# A nanobody against purine nucleoside phosphorylase

The target is purine nucleoside phosphorylase from Alteromonadaceae, possibly a single domain of it.

Target sequence: MASLTFIQPKWPVNKRVFCASTTIDGGVSRDVFKSLNLGAHVGDDALCVEKNRQRLARQLKKNVPNMRSISWLNQTHGINVLRLTEPTIAGANEADAAYAQTPNLPCNVMTADCMALMIANSEGTEVAAIHAGWKGLLNGVIENTIAQFISSPHDIHVWFAPSISQQNFEVGVDVADLFCTFPSALKMSSSNNKMLLDLVAVADLKLDALGVLQRYYSNICTYSATNLFSHRRATHQGLSTCGRMTNLILIKDSHD

Starting nanobody, numbered sequentially along the chain: QVQLQESGGGLVQAGGSLRLSCAVSGITFRGSSNYWYRQAPGKQRELVAIIFTGNETQYADSAKGRFTISRDNTKNTVYLQMDNLKPEDTAVYYCNAIYRLENYWGQGTQVTVSS

Structure prediction before any mutation:
């Protein structure tokens, strides 16, 4: 049985904050979902997804024994932020971000190329997770999530989990034009009538405008990494779907 | 009503220059991005140059260093300066604008580069 592997931030946030992204390793799913698919909405066997989610929870509890159940969002590429005070039923809430200030209550978002932003204040008393594809990014999911924080913006830290890099993220000119006020995030593709969109650059500019300047980057492209799911890579391979990683953040119990 | 009208095409020898113009009416000109496309016989229409609302520009690899897109907000006109023209630049050139999520096209102007 392969163990789970995690990608974690190097950031100066209080150590009571636990933050990690999953990889493809350590699950029971097969074929295009091999092996640690956590997405219930992508066409995988429901029993495999449940087993994968149970494996994830068991592994996380080794570090966070009092962790409560993970609240799995119904992500719609929108801008809604779920404020968590209790665990929720998987898929019950349409949201693309979650915020919590309760210990042991994980915020998480699923991705396979879209940006995940993992957010904490310096003291580790507030956490959030954002799923930002180009639609949610454009329409204000970052702004809505930062607005949940009591902390001033200069006390907020943001980690950019693995996502698709600009060089691998072709979009049509019509999509690119929606970002025309962010020309530094756009580059003409070598492919005819396509542009390359830098989701991270757009998020950086939005966070600058919000005064959130303490940012940290995985610098990992999901398309290029062989140990991560990528919807764009799957599409280029002639597949209609792929699995999902999750990106999770929580506040651990205070010691003392 | 939004209208785009190209002009300035013609026949030129290789190594020569042309300046294309696109007169734009019926929109808030400063609030739009403008695009130049071209279509050679038997080929797909291709994007050549972009000017964004803030006047930042980008170019296809085939046009970099030779073509310059610009605009004059007082005349509501977009330009494409084409220098060091090559026979492979022969095409109908189209002006395009995207405004309020709608594409608007001109009728095109023929550029022919002789060897």
């Amino acid at each position: 049985m392969a163990s789970l592997t995690f990608i974690q931030p190097k950031w100066p946030v209080n150590k009571r904050v636990f933050c990690a992204s999953t990889t493809i390793d350590g699950g029971v799913s097969r074929d295009v979902f091999k092996s640690l698919n956590l997405g219930a909405h992508v066409g995988d066997d429901a029993l495999c997804v449940e087993k994968n989610r149970q494996r994830l929870a068991r592994q996380l509890k080794k570090n966070v024994p009092n962790m409560r159940s993970i609240s799995w969002l119904n992500q719609t590429h929108g801008i809604n932020v779920l404020r968590l005070t209790e665990p929720t039923i998987a898929g019950a809430n349409e949201a693309d971000a979650a915020y919590a200030q309760t210990p042991n209550l994980p915020c998480n978002v699923m991705t396979a190329d879209c940006m995940a932003l993992m957010i904490a204040n310096s003291e580790g008393t507030e956490v959030a997770a954002i799923h930002a594809g180009w639609k949610g990014l454009l329409n204000g999911v970052i702004e809505n999530t930062i607005a949940q924080f009591i902390s001033s913006p200069h006390d907020i830290h943001v980690w950019f989990a693995p996502s698709i890099s600009q060089q691998n993220f072709e979009v049509g000119v019509d999509v690119a034009d929606l970002f025309c006020t962010f020309p530094s995030a756009l580059k003409m593709s070598s492919s005819n009538n396509k542009m390359l969109l830098d989701l991270v650059a757009v998020a950086d500019l939005k966070l600058d405008a919000l005064g959130v300047l303490q940012r940290y980057y995985s610098n990992i492209c999901t398309y290029s990494a062989t140990n991560l799911f990528s919807h764009r890579r799957a599409t280029h391979q002639g597949l209609s779907t792929c699995g999902r990683m999750t990106n999770l953040i929580l506040i651990k119990d205070s010691h003392d | 009503q939004v209208q785009l009208q190209e002009s300035g095409g013609g026949l030129v020898q290789a190594g020569g220059s042309l300046r294309l113009s696109c007169a734009v009416s019926g929109i808030t000109f400063r609030g739009s991005s403008n695009y130049w496309y071209r279509q050679a016989p038997g080929k797909q229409r291709e994007l050549v140059a972009i000017i964004f609302t803030g006047n930042e520009t980008q170019y296809a690899d085939s046009a970099k260093g030779r073509f310059t897109i610009s605009r004059d907000n007082t005349k509501n006109t977009v330009y494409l300066q084409m220098d060091n023209l090559k026979p492979e630049d022969t095409a109908v050139y189209y002006c395009n604008a995207i405004y309020r999520l709608e594409n608007y096209w001109g009728q095109g102007t023929q550029v022919t580069v002789s060897s």

Nothing here is measured in a lab: the structures are computed, and each outcome reflects a model's assessment of the predicted interface.

## CDR2 and the neighboring loops

The first variant changes the binder's F to L at position 52, T to I at position 53 and L to F at position 101. It is predicted to bind much more weakly than the starting design, which remains the working design. In CDR2, F52 lies against the target's C180, P183 and L186, while T53 only grazes C180. L101, in CDR3, just reaches target L178. Leucine may cover that nonpolar patch less well than an aromatic ring, but the model cannot place the variant reliably, so its new contacts are unknown.

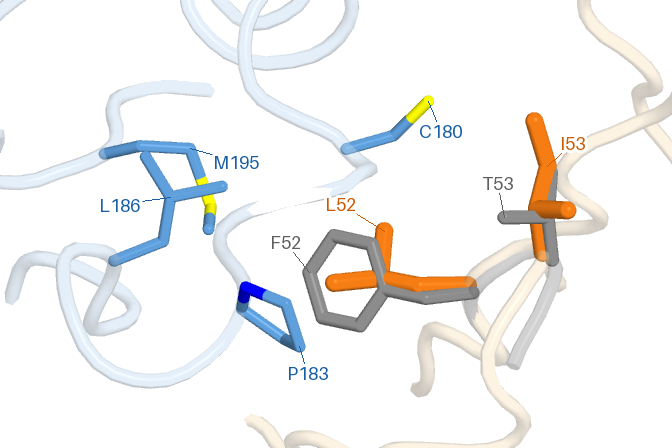
F to L at position 52 and T to I at position 53, overlaid on the earlier pose near target C180, P183, L186 and M195, with old side chains gray, new ones orange and target residues blue. The close-ups each come from a single predicted structure, whose polar contacts are dashed; the text counts only contacts that most of the models share.

Next come Y to H at position 35, T to I at position 53 and Y to A at position 59. The variant ranks far worse, with no dependable pose. Binder Y35, in CDR1, packs against target V173 and hydrogen-bonds to D177, and the shorter histidine may struggle to do both. Y59, in CDR2, only brushes target M188. Both variants so far share I53, so it is also a suspect.

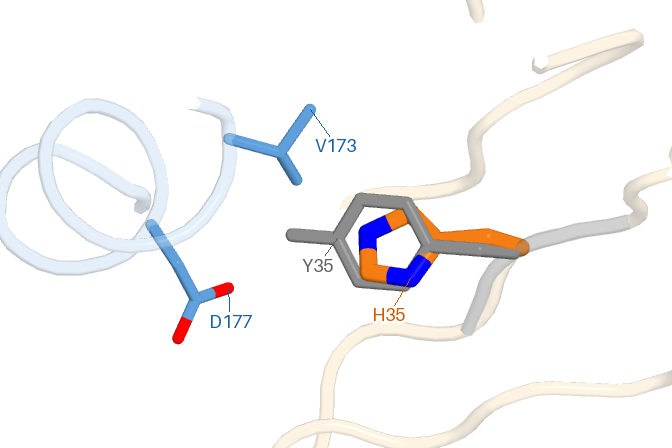
Y to H at position 35, overlaid on the earlier pose beside target V173 and D177.

Three CDR2 edits follow: E to W at position 56, Q to D at position 58 and Y to V at position 59. Predicted affinity decreases sharply, and the binder's placement becomes uncertain. Binder E56 rests on target P183. Q58 packs against target K187 and M188 and hydrogen-bonds to the backbone of L186 and M188, in a strand. Aspartate is shorter and lacks glutamine's amide donor, so it plausibly cannot keep those bonds, though either companion edit could also matter.

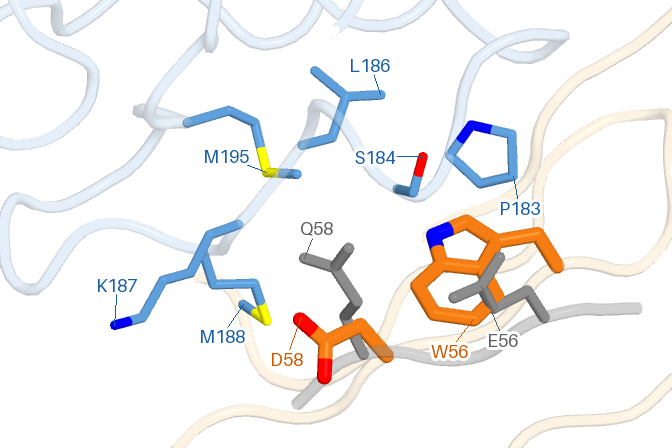
Q to D at position 58 and E to W at position 56, with target P183, S184, L186, K187, M188 and M195.

Another variant combines Y to N at position 35, E to L at position 56 and I to N at position 98. By the model, it is far less likely to bind. Binder I98, in CDR3, packs against D177, the same target helix residue that Y35 hydrogen-bonds. Two small polar side chains may leave this helix poorly covered, while L56 removes a charge beside P183. No trustworthy pose emerges to test either idea.

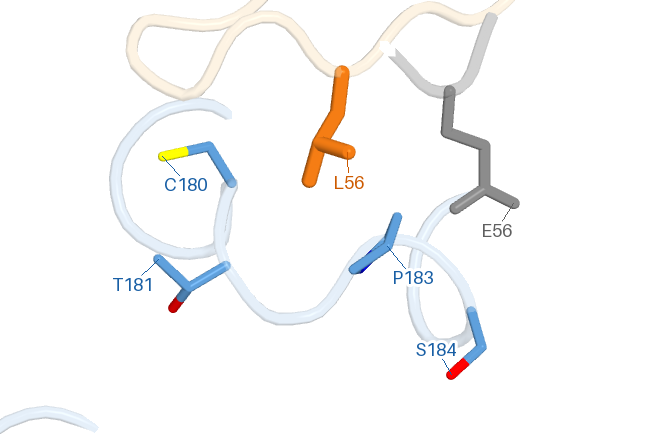
E to L at position 56, with target C180, T181, P183 and S184.

Changing S to D at position 33, I to A at position 50 and T to Y at position 53 is predicted to be severely damaging. Binder S33, in CDR1, lightly touches target D177 and C180, so an aspartate there could bring like charges together. I50, in CDR2, packs against target M188 and M195, and alanine would probably leave a gap. Tyrosine also adds bulk near C180. These remain inferences, since the model finds no convincing arrangement.

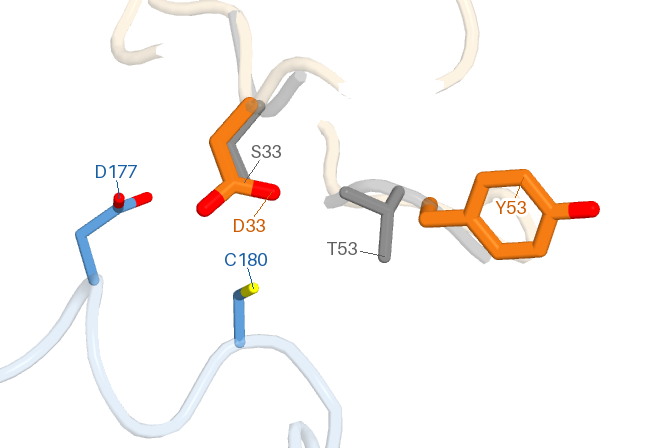
T to Y at position 53 and S to D at position 33, overlaid on the earlier pose near target D177 and C180.

## The CDR2 turn and its surroundings

With E to D at position 56 and Y to W at position 59, the next variant ranks much worse, and the starting design stays the working design. The first edit shortens the side chain on target P183 while keeping its charge, and the second enlarges a ring at the margin of M188. The pose is no longer reliable, and the old contacts do not reveal which edit is responsible.

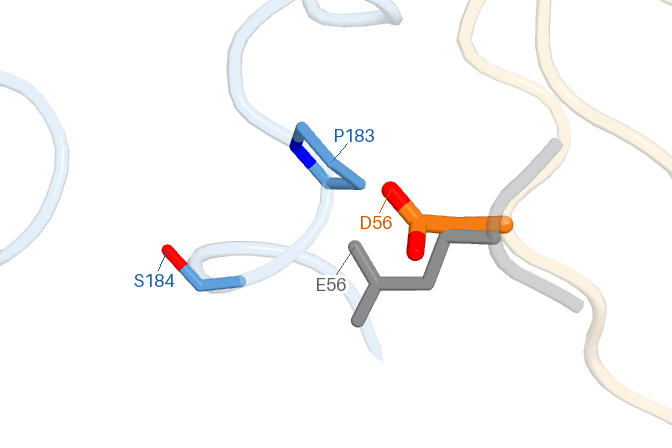
E to D at position 56, beside target P183 and S184.

A variant with G to T at position 31, T to V at position 53 and G to T at position 54 is predicted to bind more tightly and becomes the working design. Where T53 grazed target C180, V53 packs against both C180 and T181. T54 reaches P183, whereas glycine made no steady contact. Position 31 has no lasting contact before or after, and Q58 loses its packing on target K187.

Valine resembles threonine with a methyl in place of the hydroxyl, so it may suit this surface by being nonpolar without extra bulk. The added packing is a plausible explanation, although no edit is tested alone.

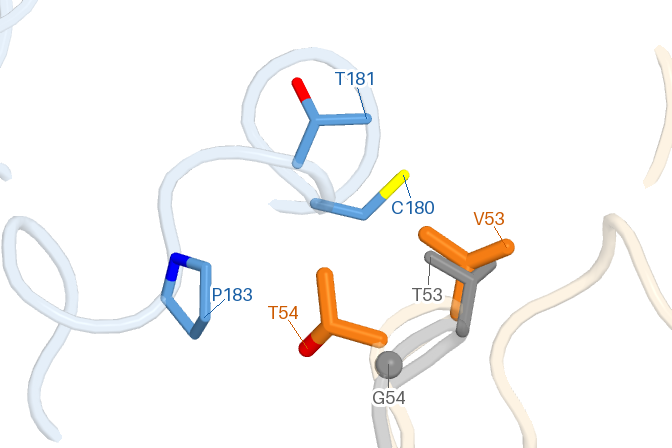
T to V at position 53 and G to T at position 54, with target C180, T181 and P183.

The next edits are S to V at position 32 and N to G at position 55. Predicted affinity increases, and both are carried forward. Neither position, in CDR1 and CDR2 respectively, touches the target steadily before or after. Elsewhere, binder Y35 gains packing on target D177, and T54 gains it on T181. The effect may be indirect: glycine allows backbone angles that could help the CDR2 turn settle.

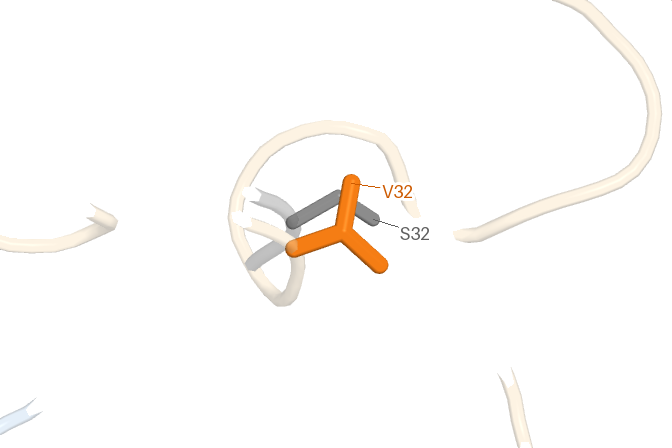
S to V at position 32, with no target residue close enough to be drawn.

Together, F to V at position 29, E to D at position 56 and L to G at position 101 are predicted to be advantageous, and all join the working design. Binder D56 packs against target P183 just as glutamate did. Position 29, in CDR1, makes no steady contact in either form. G101 gives up the faint touch on target L178, and I98 loses a contact with D174. The contacts do not explain the improvement.

D56 also appeared in the poorly ranked variant with W59. That casts suspicion on the tryptophan, although the surrounding sequence has since changed.

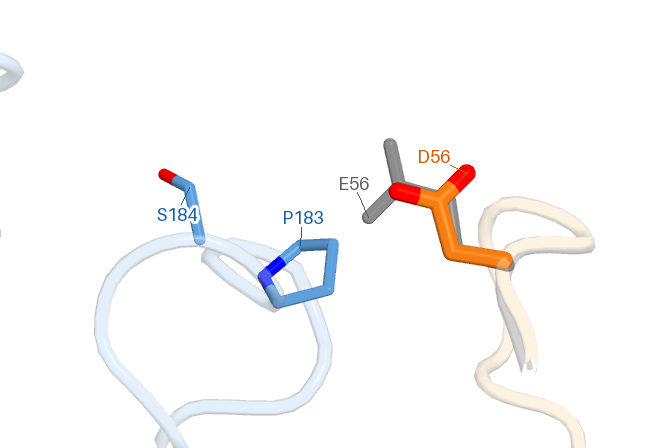
E to D at position 56, shown with target P183 and S184.

## The central side chains and the CDR2 rim

Y to T at position 35 and I to F at position 50 make the nanobody much less likely to bind, by the model, and neither is kept. Threonine retains a hydroxyl but probably cannot reach target D177 while covering V173. Phenylalanine may crowd M188 and M195, where isoleucine fits. With no credible pose, the two possibilities stay unresolved.

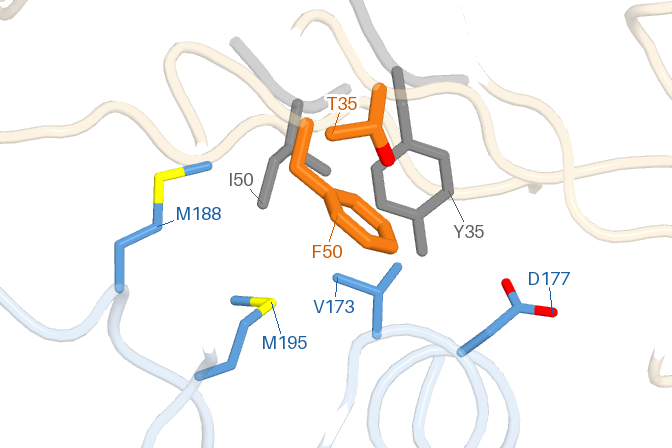
I to F at position 50 and Y to T at position 35, with target V173, D177, M188 and M195.

The following variant has T to V at position 54 and Y to K at position 59, and it ranks far below the working design. This time the model does place the binder. V54 keeps the contact with target P183 but loses T181, and neighboring V53 loses T181 too. K59 only skims M188, as tyrosine did.

The threonine hydroxyl may help position the turn. However, every variant replacing Y59, whether with A, V, W or K, has fared badly, so that ring may support the binder's own structure.

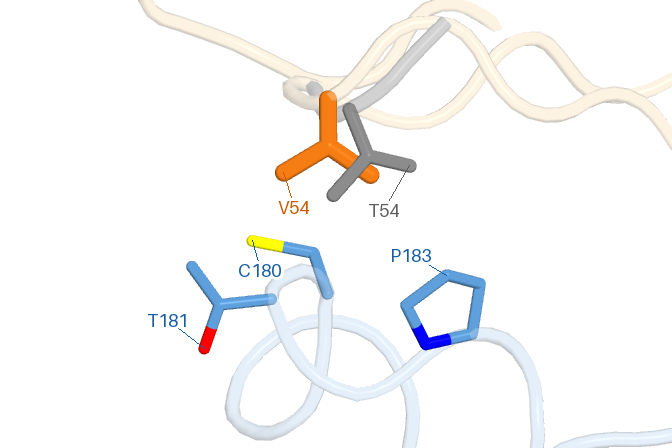
T to V at position 54, with target C180, T181 and P183.

Predicted affinity drops steeply with Y to R at position 35, F to M at position 52 and I to H at position 98. Arginine could in principle pair with target D177, but it gives up the ring that rests on V173. Methionine replaces the rigid ring against C180, P183 and L186 with a flexible chain, and histidine makes the CDR3 contact more polar. The variant has no well-defined pose and is set aside.

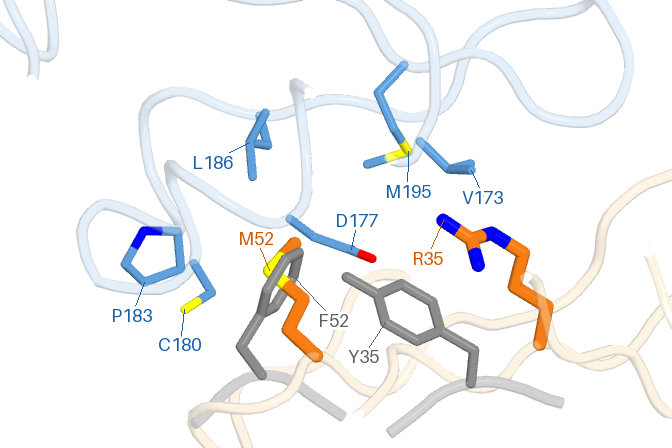
F to M at position 52 and Y to R at position 35, with target V173, D177, C180, P183, L186 and M195.

A pair of aromatic edits, F to Y at position 52 and I to F at position 98, is predicted to be highly damaging. Tyrosine may push a hydroxyl into the nonpolar patch around target L186, and phenylalanine may be too bulky against D177. The model gives no reliable placement, so either could be responsible.

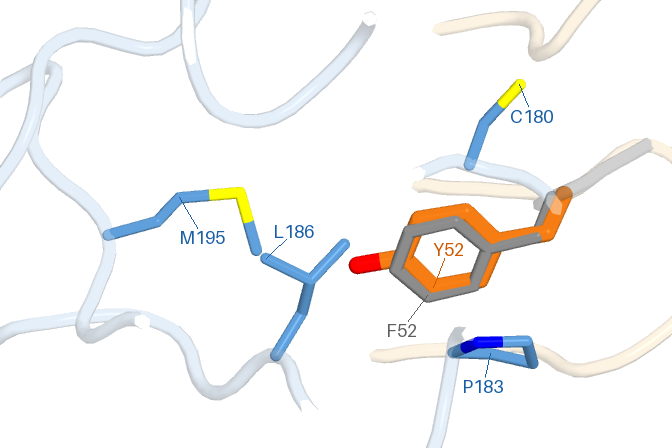
F to Y at position 52, overlaid on the earlier pose near target C180, P183, L186 and M195.

The variant with S to G at position 33, T to S at position 54 and D to G at position 56 is predicted to bind far more weakly, leaving the working design unchanged. Each edit trims a side chain: binder S33 borders target D177 and C180, T54 packs against T181 and P183, and D56 meets P183. Less packing and looser loops could explain the loss, but the new pose is too uncertain to tell.

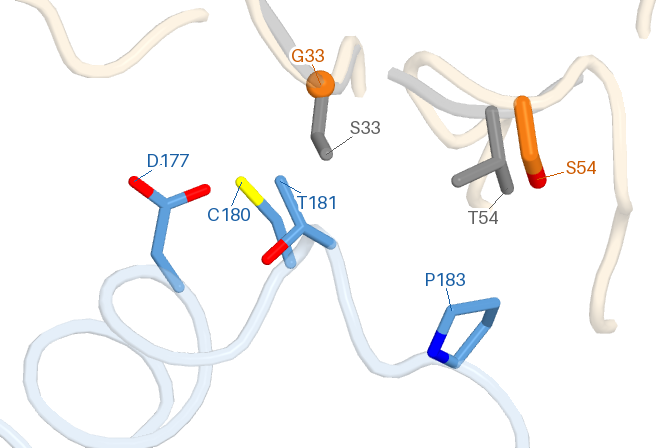
T to S at position 54 and S to G at position 33, overlaid on the earlier pose near target D177, C180, T181 and P183.

## The whole interface

The best design overall carries V29, T31, V32, V53, T54, G55, D56 and G101. It ranks far better than the start, and its interface is predicted with confidence.

Final sequence: QVQLQESGGGLVQAGGSLRLSCAVSGITVRTVSNYWYRQAPGKQRELVAIIFVTGDTQYADSAKGRFTISRDNTKNTVYLQMDNLKPEDTAVYYCNAIYRGENYWGQGTQVTVSS

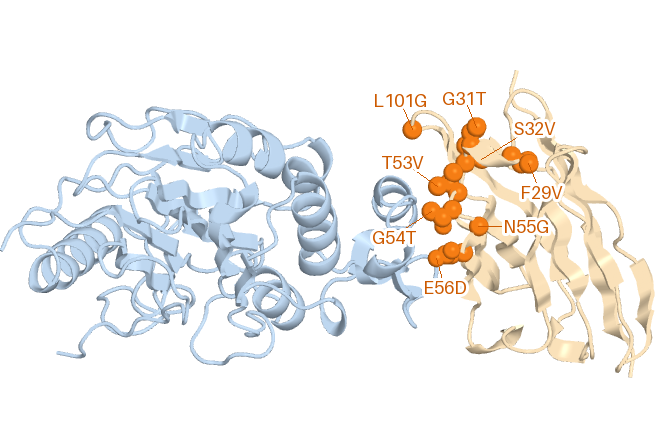
The final complex, with the target pale blue, the binder pale orange and side chains that differ from the start as orange spheres.

The predictions favor keeping the binder's central contacts. Y35 supplies a ring for target V173 and a hydrogen bond to D177, with the branched, nonpolar I98 packing alongside. F52 offers a plain aromatic ring to C180, P183 and L186. Aliphatic I50 covers M188 and M195, and framework L47 also meets M188. Q58 provides an amide for the backbone of L186 and M188, while framework R45 makes backbone hydrogen bonds with N192 and N193.

Around target C180, T181 and P183, the predictions favor compact side chains: nonpolar V53, hydroxyl-bearing T54 and a short acid at 56, with glycine at 55. They disfavor variants that replace Y35, I50, F52, Q58, Y59 or I98, put larger residues at 53, or trim 54 and 56 further. Because edits always come in groups, these preferences describe combinations more securely than single residues.